Student: The target is a DUF2958 domain-containing protein from Flavobacteriaceae: MKLINDELTKRFKEVGRQNKNPLVIAKFFDPAGSATWYATEYDGETNICFGYVTGLAFDEWGSFSITELEAIKRPFGLTIERDIHFKEIPFNTLMNTNF

The starting antibody Fv, numbered sequentially along each chain, is: VH: EVQLVESGGGLIQPGGSLRLSCVVSGFTVSSNVMSWIRQAPGKGLEWVSVIIPSGSTFYADSVKGRFTISRDSSQNTLYLQMNSLRAEDTAVYYCARVLSPDDAWGQGTLVTVSS VL: DIQMTQSPSPLSASVGDRVTITCQASQDIILMLNWYQQKPGKAPKLLIHDASSLQAGVPSRFSGSGSGTDFTFTISSLQPEDIATYYCQQMSGNTMTFGGGTKVEIK

Predicted complex (target, then binder):
Amino acid sequence: MKLINDELTKRFKEVGRQNKNPLVIAKFFDPAGSATWYATEYDGETNICFGYVTGLAFDEWGSFSITELEAIKRPFGLTIERDIHFKEIPFNTLMNTNF
Amino acid sequence: EVQLVESGGGLIQPGGSLRLSCVVSGFTVSSNVMSWIRQAPGKGLEWVSVIIPSGSTFYADSVKGRFTISRDSSQNTLYLQMNSLRAEDTAVYYCARVLSPDDAWGQGTLVTVSS
Amino acid sequence: DIQMTQSPSPLSASVGDRVTITCQASQDIILMLNWYQQKPGKAPKLLIHDASSLQAGVPSRFSGSGSGTDFTFTISSLQPEDIATYYCQQMSGNTMTFGGGTKVEIK
Repeated sequence: MKLINDELTKRFKEVGRQNKNPLVIAKFFDPAGSATWYATEYDGETNICFGYVTGLAFDEWGSFSITELEAIKRPFGLTIERDIHFKEIPFNTLMNTNF
Repeated sequence: EVQLVESGGGLIQPGGSLRLSCVVSGFTVSSNVMSWIRQAPGKGLEWVSVIIPSGSTFYADSVKGRFTISRDSSQNTLYLQMNSLRAEDTAVYYCARVLSPDDAWGQGTLVTVSS
Repeated sequence: DIQMTQSPSPLSASVGDRVTITCQASQDIILMLNWYQQKPGKAPKLLIHDASSLQAGVPSRFSGSGSGTDFTFTISSLQPEDIATYYCQQMSGNTMTFGGGTKVEIK
């Protein structure tokens, strides 16, 4: 599945770099596991996002490659997916702000 | 609350057919990886079939060509059509959401194939 | 289909013992292996996915390791409530084959 479309590319560019309590613009997830990627920034030249990753060894902020996510193969031909029902939301609101 | 309720089990002669149903609440069947798993009395777990969100289906070799997994999104229900039943198909059949951070299983429905 | 060979079966141990169960796949399954617990009369419960990833709410005394064809499930200190049958399950090759199971009993 293509994780970032033209609409998202435009939206990431409109929002730009973010600081405290960033807007989460897109959500990607492993349909065969627990990993979730909450994207707040995206660089179309490098195909790299910045965001918050949950459900791996640690929940943490960092950069992740869309190219690498699109290449992941899971059981039964499953791949990393974009949550098409996800509505953008400030990070602290999404996490119920218990930082 | 997540609930999976299987039904349709019973006693049938070899060569017969049954359709099992699994009515789901608390999550959407068509958005999840759903499976049938069976367990013969006093025996281990045996995977039967899986359907993934795209609608692609996969089967254990022991049931391929005889069993069909399907779903009905409007009824939020998973099905297993079992044809050409054999004595070795006798088992409790579980409906399950699999490959998820929160697996979920029904209580099972007993299918007995006896001449 | 990928065959899964699980040992020992059965297993007797005392409360507090370290319990080890192994599972061997007939071909390389990378990390695509789950561990389930089943108590009598109950549906199975997933404990560990992708060889070593603990499900939420599963006690830390449970662990898994291995890759490729050889996998290990460990209970670091057996508790009375851990009496159950444990199954490995591979999720590679478009199938989900279970091992034969290991019944863990208190001696």

Tutor: All the structures and binding effects here come from computation rather than measurement.

Student: What happens with heavy P53N and light M32A?

Tutor: Heavy Pro53 only grazes target Leu78, as light Met32 does target Lys73. The mutant is a poorer predicted binder than the starting design, which remains our template. It has no reliable pose, so contacts cannot explain why, though losing proline's rigidity or methionine's bulk might unsettle the binding loops.

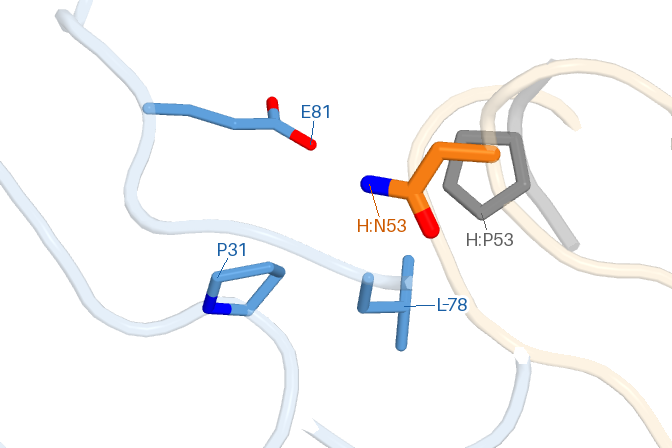
Heavy P53N near target Pro31, Leu78 and Glu81, with the old side chain gray, the new one orange and target residues blue. Here and below, any dashes link polar atoms that lie close in one sampled model; the text goes by what most predictions agree on, which may be fewer bonds.

Student: What about heavy V33Y with light D50E/M96F?

Tutor: Heavy Val33 brushes target Pro31 and Leu78, light Asp50 forms a salt bridge with target Arg74, and light Met96 rests against target Phe76. This is a far poorer predicted binder, with no dependable placement. Glutamate keeps the negative charge, so its extra length or crowding by the new rings may be responsible.

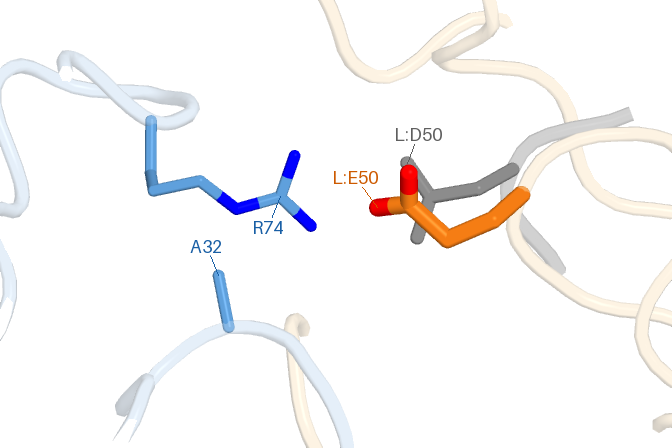
Light D50E, overlaid on the template's pose, beside target Ala32 and Arg74.

Student: And heavy F58Y with light D50W/M91L?

Tutor: Heavy Phe58 lies against target Phe76, light Asp50 pairs with target Arg74, and light Met91 meets target Pro75. The combination makes a much poorer predicted binder whose position is unresolved. Tryptophan is bulky and cannot form the salt bridge, a plausible cost, but the other mutations could contribute.

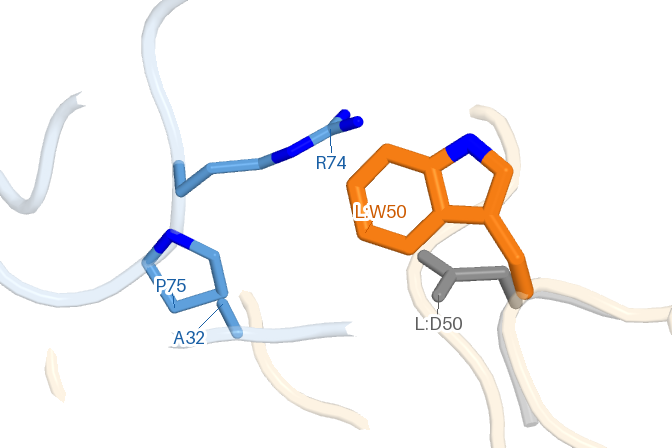
Light D50W with target Ala32, Arg74 and Pro75.

Student: How does heavy L99E with light T95I fare?

Tutor: Heavy Leu99 nestles against target Ala32, Pro75 and Phe76, while light Thr95 hardly reaches that phenylalanine. The result is a far poorer predicted binder, lacking a trustworthy pose. Burying glutamate among nonpolar groups would strip water from its charge, which makes it the likelier cause.

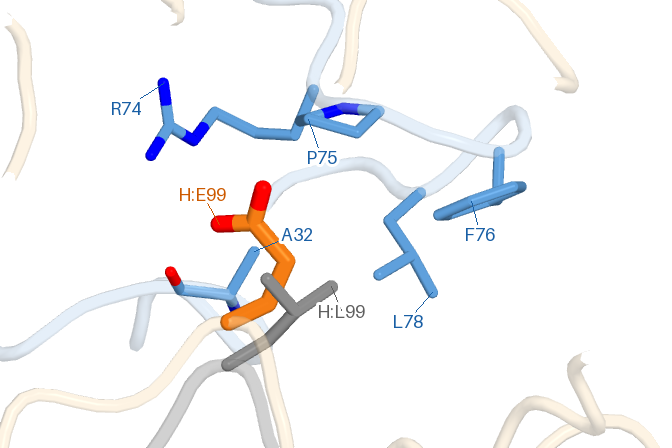
Heavy L99E among target Ala32, Arg74, Pro75, Phe76 and Leu78.

Student: What comes of heavy F58I with light D50Y/M96F?

Tutor: Heavy Phe58 and light Met96 both contact target Phe76, and light Asp50 balances the charge of target Arg74. Replacing them gives a much poorer predicted binder that cannot be placed reliably. The missing charge, reshaped packing around target Phe76, or both could account for it.

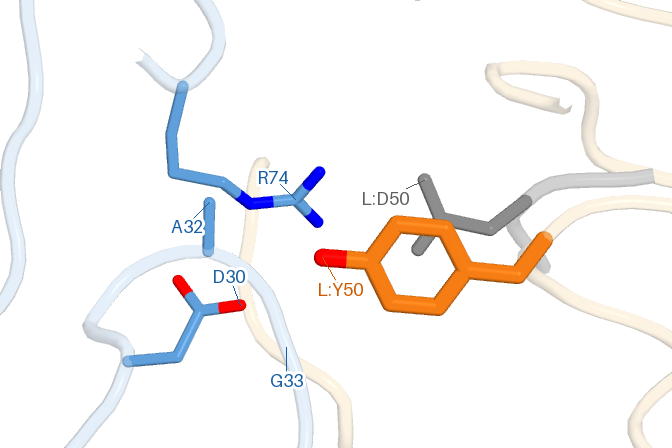
Light D50Y, superimposed on the template's pose, near target Asp30, Ala32, Gly33 and Arg74.

Student: What about heavy L99W/S100N with light I29D?

Tutor: Heavy Leu99 touches target Ala32, Pro75 and Phe76, whereas heavy Ser100 and light Ile29 have no persistent target contact. This mutant is a better predicted binder and becomes the template.

Heavy Trp99 and Asn100 both lean on target Ala32, and hydrogen-bond to the backbone of target Ala32 and Pro31, respectively. Light Asp29 finds no steady partner. The pose shifts, bringing light Leu31 against target Lys73, Arg74 and Pro75, while packing is lost between heavy Pro101 and target Ser34, and between light Asn94 and target Phe76. The new seating may help, but no single mutation can be credited.

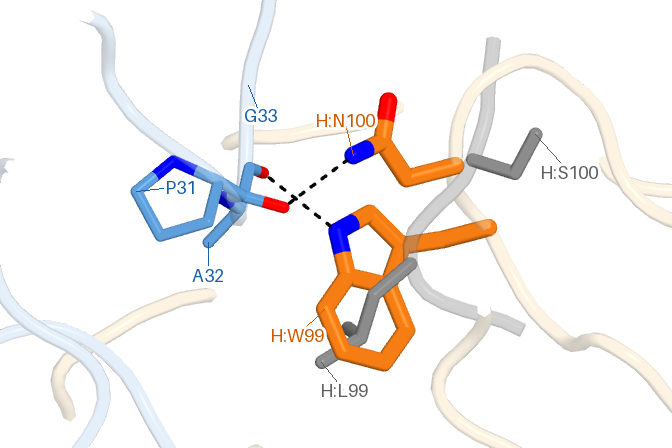
Heavy L99W/S100N near target Pro31, Ala32 and Gly33, with the old binder laid onto the new pose.

Student: From there, what does heavy V50P/N100T with light S92T do?

Tutor: Heavy Val50 sits against target Phe76, heavy Asn100 bonds to target Pro31 and touches Ala32, and light Ser92 shares a backbone hydrogen bond with target Phe76. We get a poorer predicted binder, so the template stays.

Heavy Pro50 and light Thr92 preserve their contacts, but heavy Thr100 only skims target Pro31, Ala32 and Gly33. Heavy Trp99 loses its hydrogen bond, although light Leu31 gains a backbone bond to target Arg74. A looser heavy CDR3, or strain from the proline, might outweigh that gain.

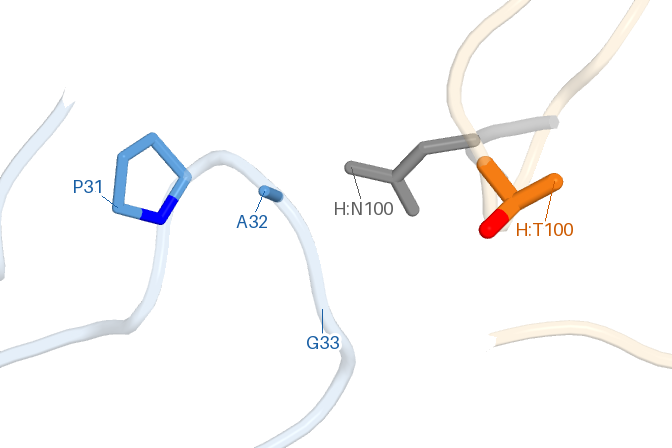
Heavy N100T beside target Pro31, Ala32 and Gly33.

Student: And light S92F alone?

Tutor: Light Ser92 bonds to target Phe76, backbone to backbone. Phenylalanine there yields a poorer predicted binder and makes no lasting target contact. Heavy Trp99 and Asn100 lose their hydrogen bonds to the target, and light Leu31 leaves target Lys73, though heavy Trp99 picks up target Phe76. A side chain can matter even where the backbone makes the contact, here probably by altering how the loop sits.

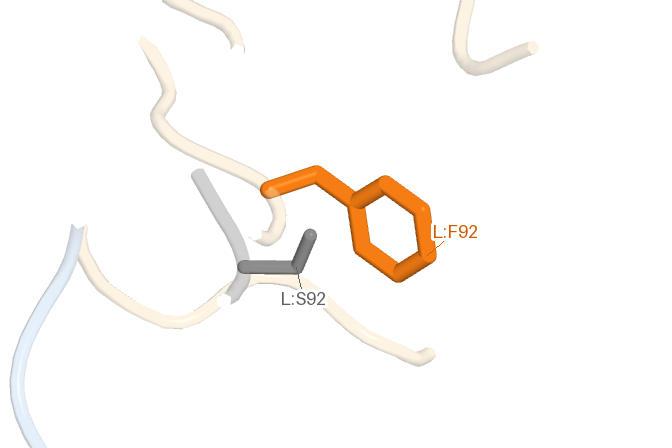
Light S92F, with no target residue near enough to be drawn.

Student: How about heavy F58N with light L31F/D50Y?

Tutor: Heavy Phe58 meets target Phe76, light Leu31 lies along target Lys73, Arg74 and Pro75, and light Asp50 holds the salt bridge to that arginine. The mutant comes out a far poorer predicted binder, with no credible pose. It gives up both an aromatic contact and a complementary charge, either of which could be costly.

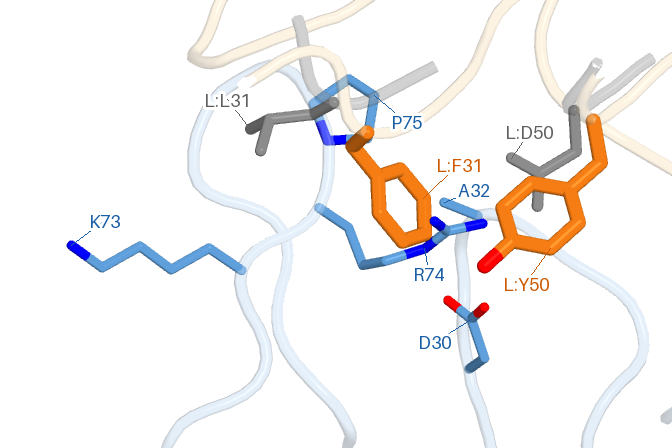
Light L31F/D50Y, overlaid on the template's pose, with target Asp30, Ala32, Lys73, Arg74 and Pro75.

Student: What happens with the reversion heavy W99L?

Tutor: Heavy Trp99 presses on target Ala32 and hydrogen-bonds to its backbone. Restoring leucine produces a better predicted binder, so the new template carries just heavy S100N and light I29D.

Heavy Leu99 contacts target Ala32 and Pro75, and heavy Pro101 gains target Gly33, while heavy Asn100 loses its bond to target Pro31. A compact nonpolar fit seems worth more here than those hydrogen bonds. By inference, the earlier improvement comes from one or both of the mutations accompanying tryptophan.

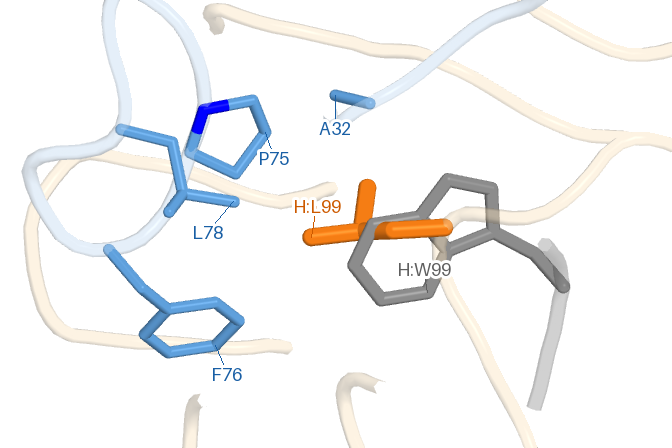
Heavy W99L among target Ala32, Pro75, Phe76 and Leu78.

Student: What about heavy L99Y with light L31F?

Tutor: Heavy Leu99 covers target Ala32 and Pro75, and light Leu31 spans target Lys73, Arg74 and Pro75. This pair makes a much poorer predicted binder. Both rings keep those partners, and heavy Tyr99 adds target Leu78, so the contacts alone do not explain the drop. Perhaps flat, rigid rings fit less comfortably than leucine at one or both sites.

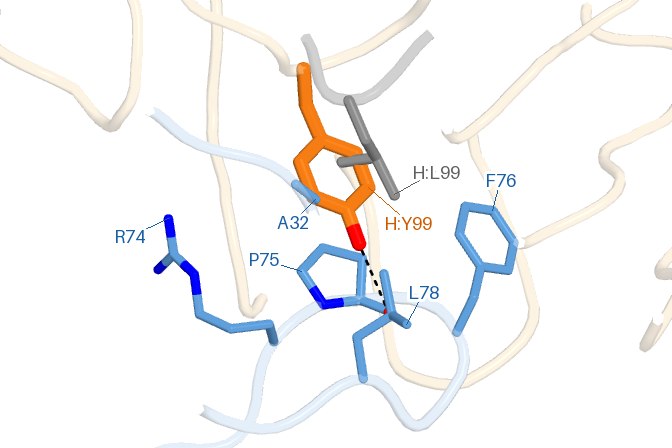
Heavy L99Y with target Ala32, Arg74, Pro75, Phe76 and Leu78.

Student: And light N94Y?

Tutor: Light Asn94 has only a glancing contact with target Phe76. With tyrosine, the antibody is a poorer predicted binder. The new ring scarcely touches that phenylalanine either, so its size brings no extra packing, and the contacts leave the decline unexplained.

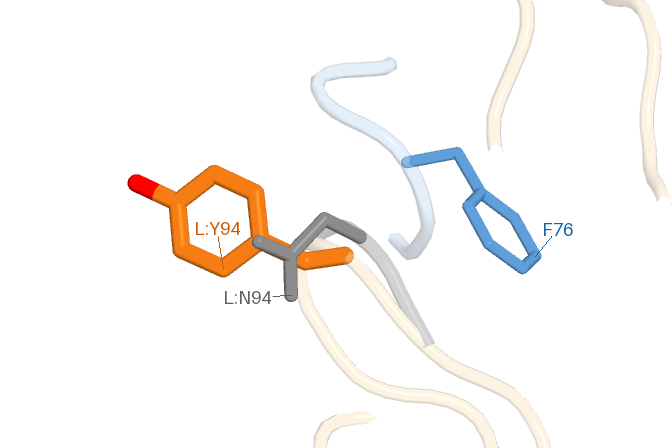
Light N94Y beside target Phe76.

Student: How does light L31M/T95Y compare?

Tutor: Light Leu31 rests along target Lys73, Arg74 and Pro75, while light Thr95 grazes target Phe76. It is a poorer predicted binder than the template. Light Met31 and Tyr95 repeat those contacts, leaving no evident cause, although holding a flexible methionine still may carry a cost.

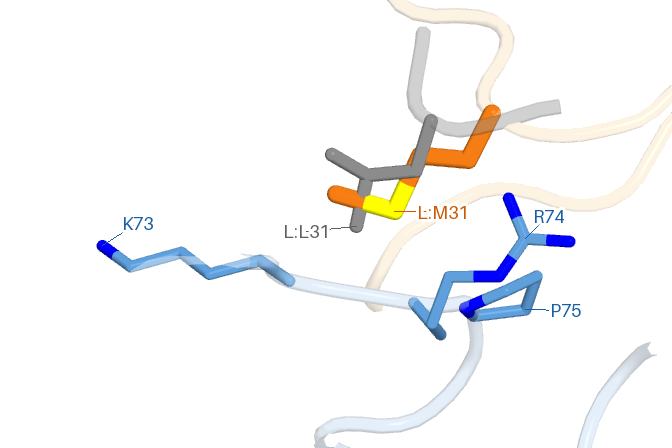
Light L31M alongside target Lys73, Arg74 and Pro75.

Student: What does heavy N100T with light G93A do?

Tutor: Heavy Asn100 has no stable target contact in this template, and light Gly93 forms a backbone-to-backbone hydrogen bond with target Phe76. The mutant is a better predicted binder, and both mutations enter the template.

Heavy Thr100 settles against target Ala32, and light Ala93 keeps the backbone bond. Target Phe76 gains heavy Ile52 as a packing partner and loses light Met96. Threonine's methyl group may suit the small nonpolar patch, and alanine may steady the light loop. Neither is isolated, and heavy N100T also occurs in an earlier, poorer predicted binder, so its surroundings may matter.

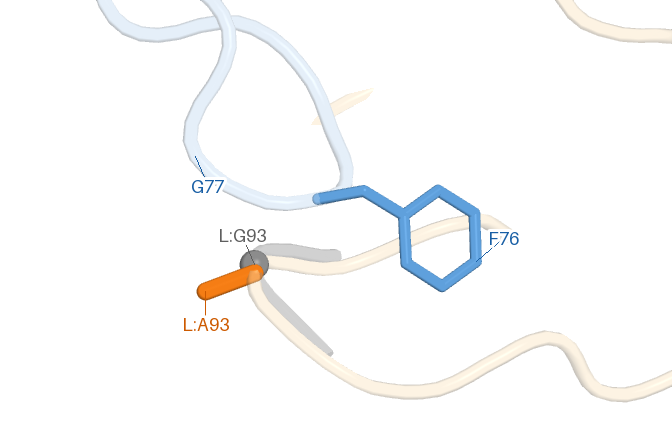
Light G93A near target Phe76 and Gly77.

Student: What about light T95I by itself?

Tutor: Light Thr95 just brushes target Phe76. The mutant is a comparable predicted binder, so the template keeps threonine. Isoleucine's contact is equally faint, suggesting that this side chain contributes little. That points further toward glutamate as the problem in the heavy L99E mutant, although the template differs.

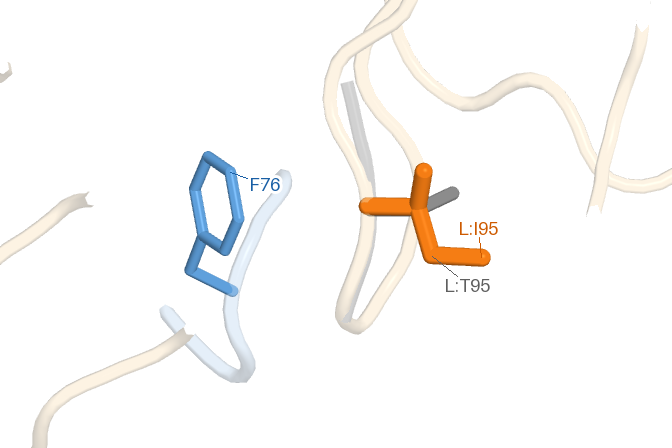
Light T95I next to target Phe76.

Student: And heavy V50Y with light M32F/T95V?

Tutor: Heavy Val50 abuts target Phe76, light Met32 now lies against target Ala32 and Pro75, and light Thr95 skims target Phe76. These mutations give a far poorer predicted binder with an uncertain pose. Rings at two already packed sites could crowd the target out, though their effects cannot be separated.

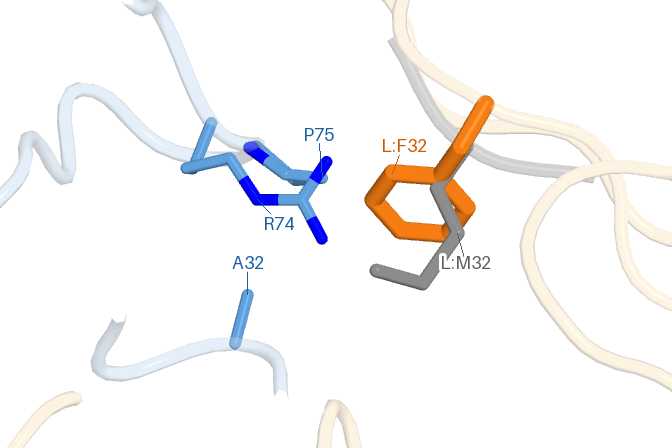
Light M32F, superimposed on the template's pose, with target Ala32, Arg74 and Pro75.

Student: How does heavy V50I with light N94T/T95K fare?

Tutor: Heavy Val50 supports target Phe76, which light Asn94 and Thr95 touch only marginally. It is about as good a predicted binder as the template, which is retained. Heavy Ile50 still meets target Phe76, heavy Ile52 loses that contact, and light Thr94 and Lys95 stay peripheral. A modest aliphatic enlargement and polar changes at the rim appear tolerable together.

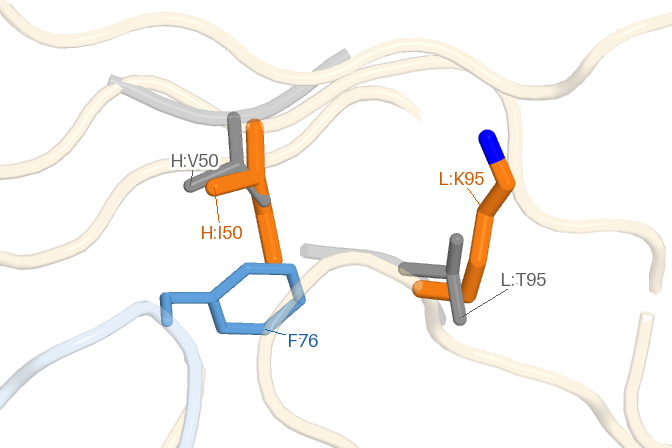
Heavy V50I and light T95K around target Phe76.

Student: Which design is best overall?

Tutor: The template with heavy S100T and light I29D/G93A, a far better predicted binder than the starting antibody, with a confidently modelled interface: VH: EVQLVESGGGLIQPGGSLRLSCVVSGFTVSSNVMSWIRQAPGKGLEWVSVIIPSGSTFYADSVKGRFTISRDSSQNTLYLQMNSLRAEDTAVYYCARVLTPDDAWGQGTLVTVSS VL: DIQMTQSPSPLSASVGDRVTITCQASQDDILMLNWYQQKPGKAPKLLIHDASSLQAGVPSRFSGSGSGTDFTFTISSLQPEDIATYYCQQMSANTMTFGGGTKVEIK

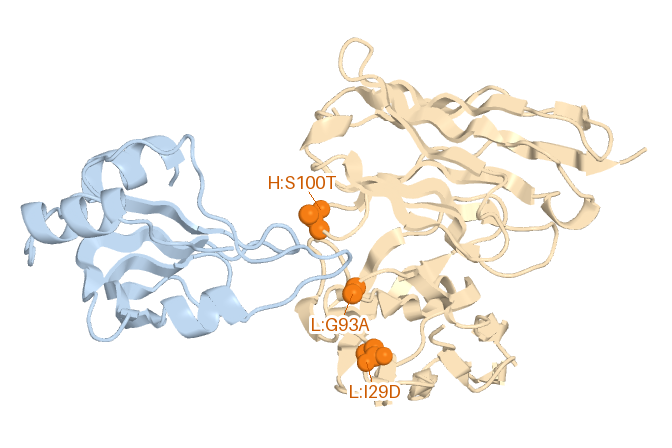
The whole final complex, with the target pale blue, the binder pale orange and side chains that differ from the start as orange spheres.

Student: So what does this target want from a binder?

Tutor: The predictions favor a close, largely nonpolar fit around two target loops. Target Phe76 is cradled by heavy Trp47, Val50, Ile52 and Phe58 and light Met91, while its backbone hydrogen-bonds to those of light Ser92 and Ala93, where small side chains are favored. Light Leu31 runs along target Lys73, Arg74 and Pro75, and light Asp50 supplies a short acidic partner for the arginine.

Heavy Leu99 and light Met32, both medium-sized and hydrophobic, bridge target Pro75 and Ala32. That alanine also meets heavy Thr100 and hydrogen-bonds through its backbone to light His49, while heavy Pro101 covers target Gly33.

The clearest things to avoid, from single mutations, are tryptophan at heavy 99, phenylalanine at light 92 and tyrosine at light 94. Combined mutants argue less directly against replacing light Asp50 or heavy Phe58, putting an acid at heavy 99, or adding aromatic rings at heavy 50 or light 31, 32 and 96. Light 95 is more forgiving. Overall, the predictions favor keeping the salt bridge and refining the fit with modestly sized side chains.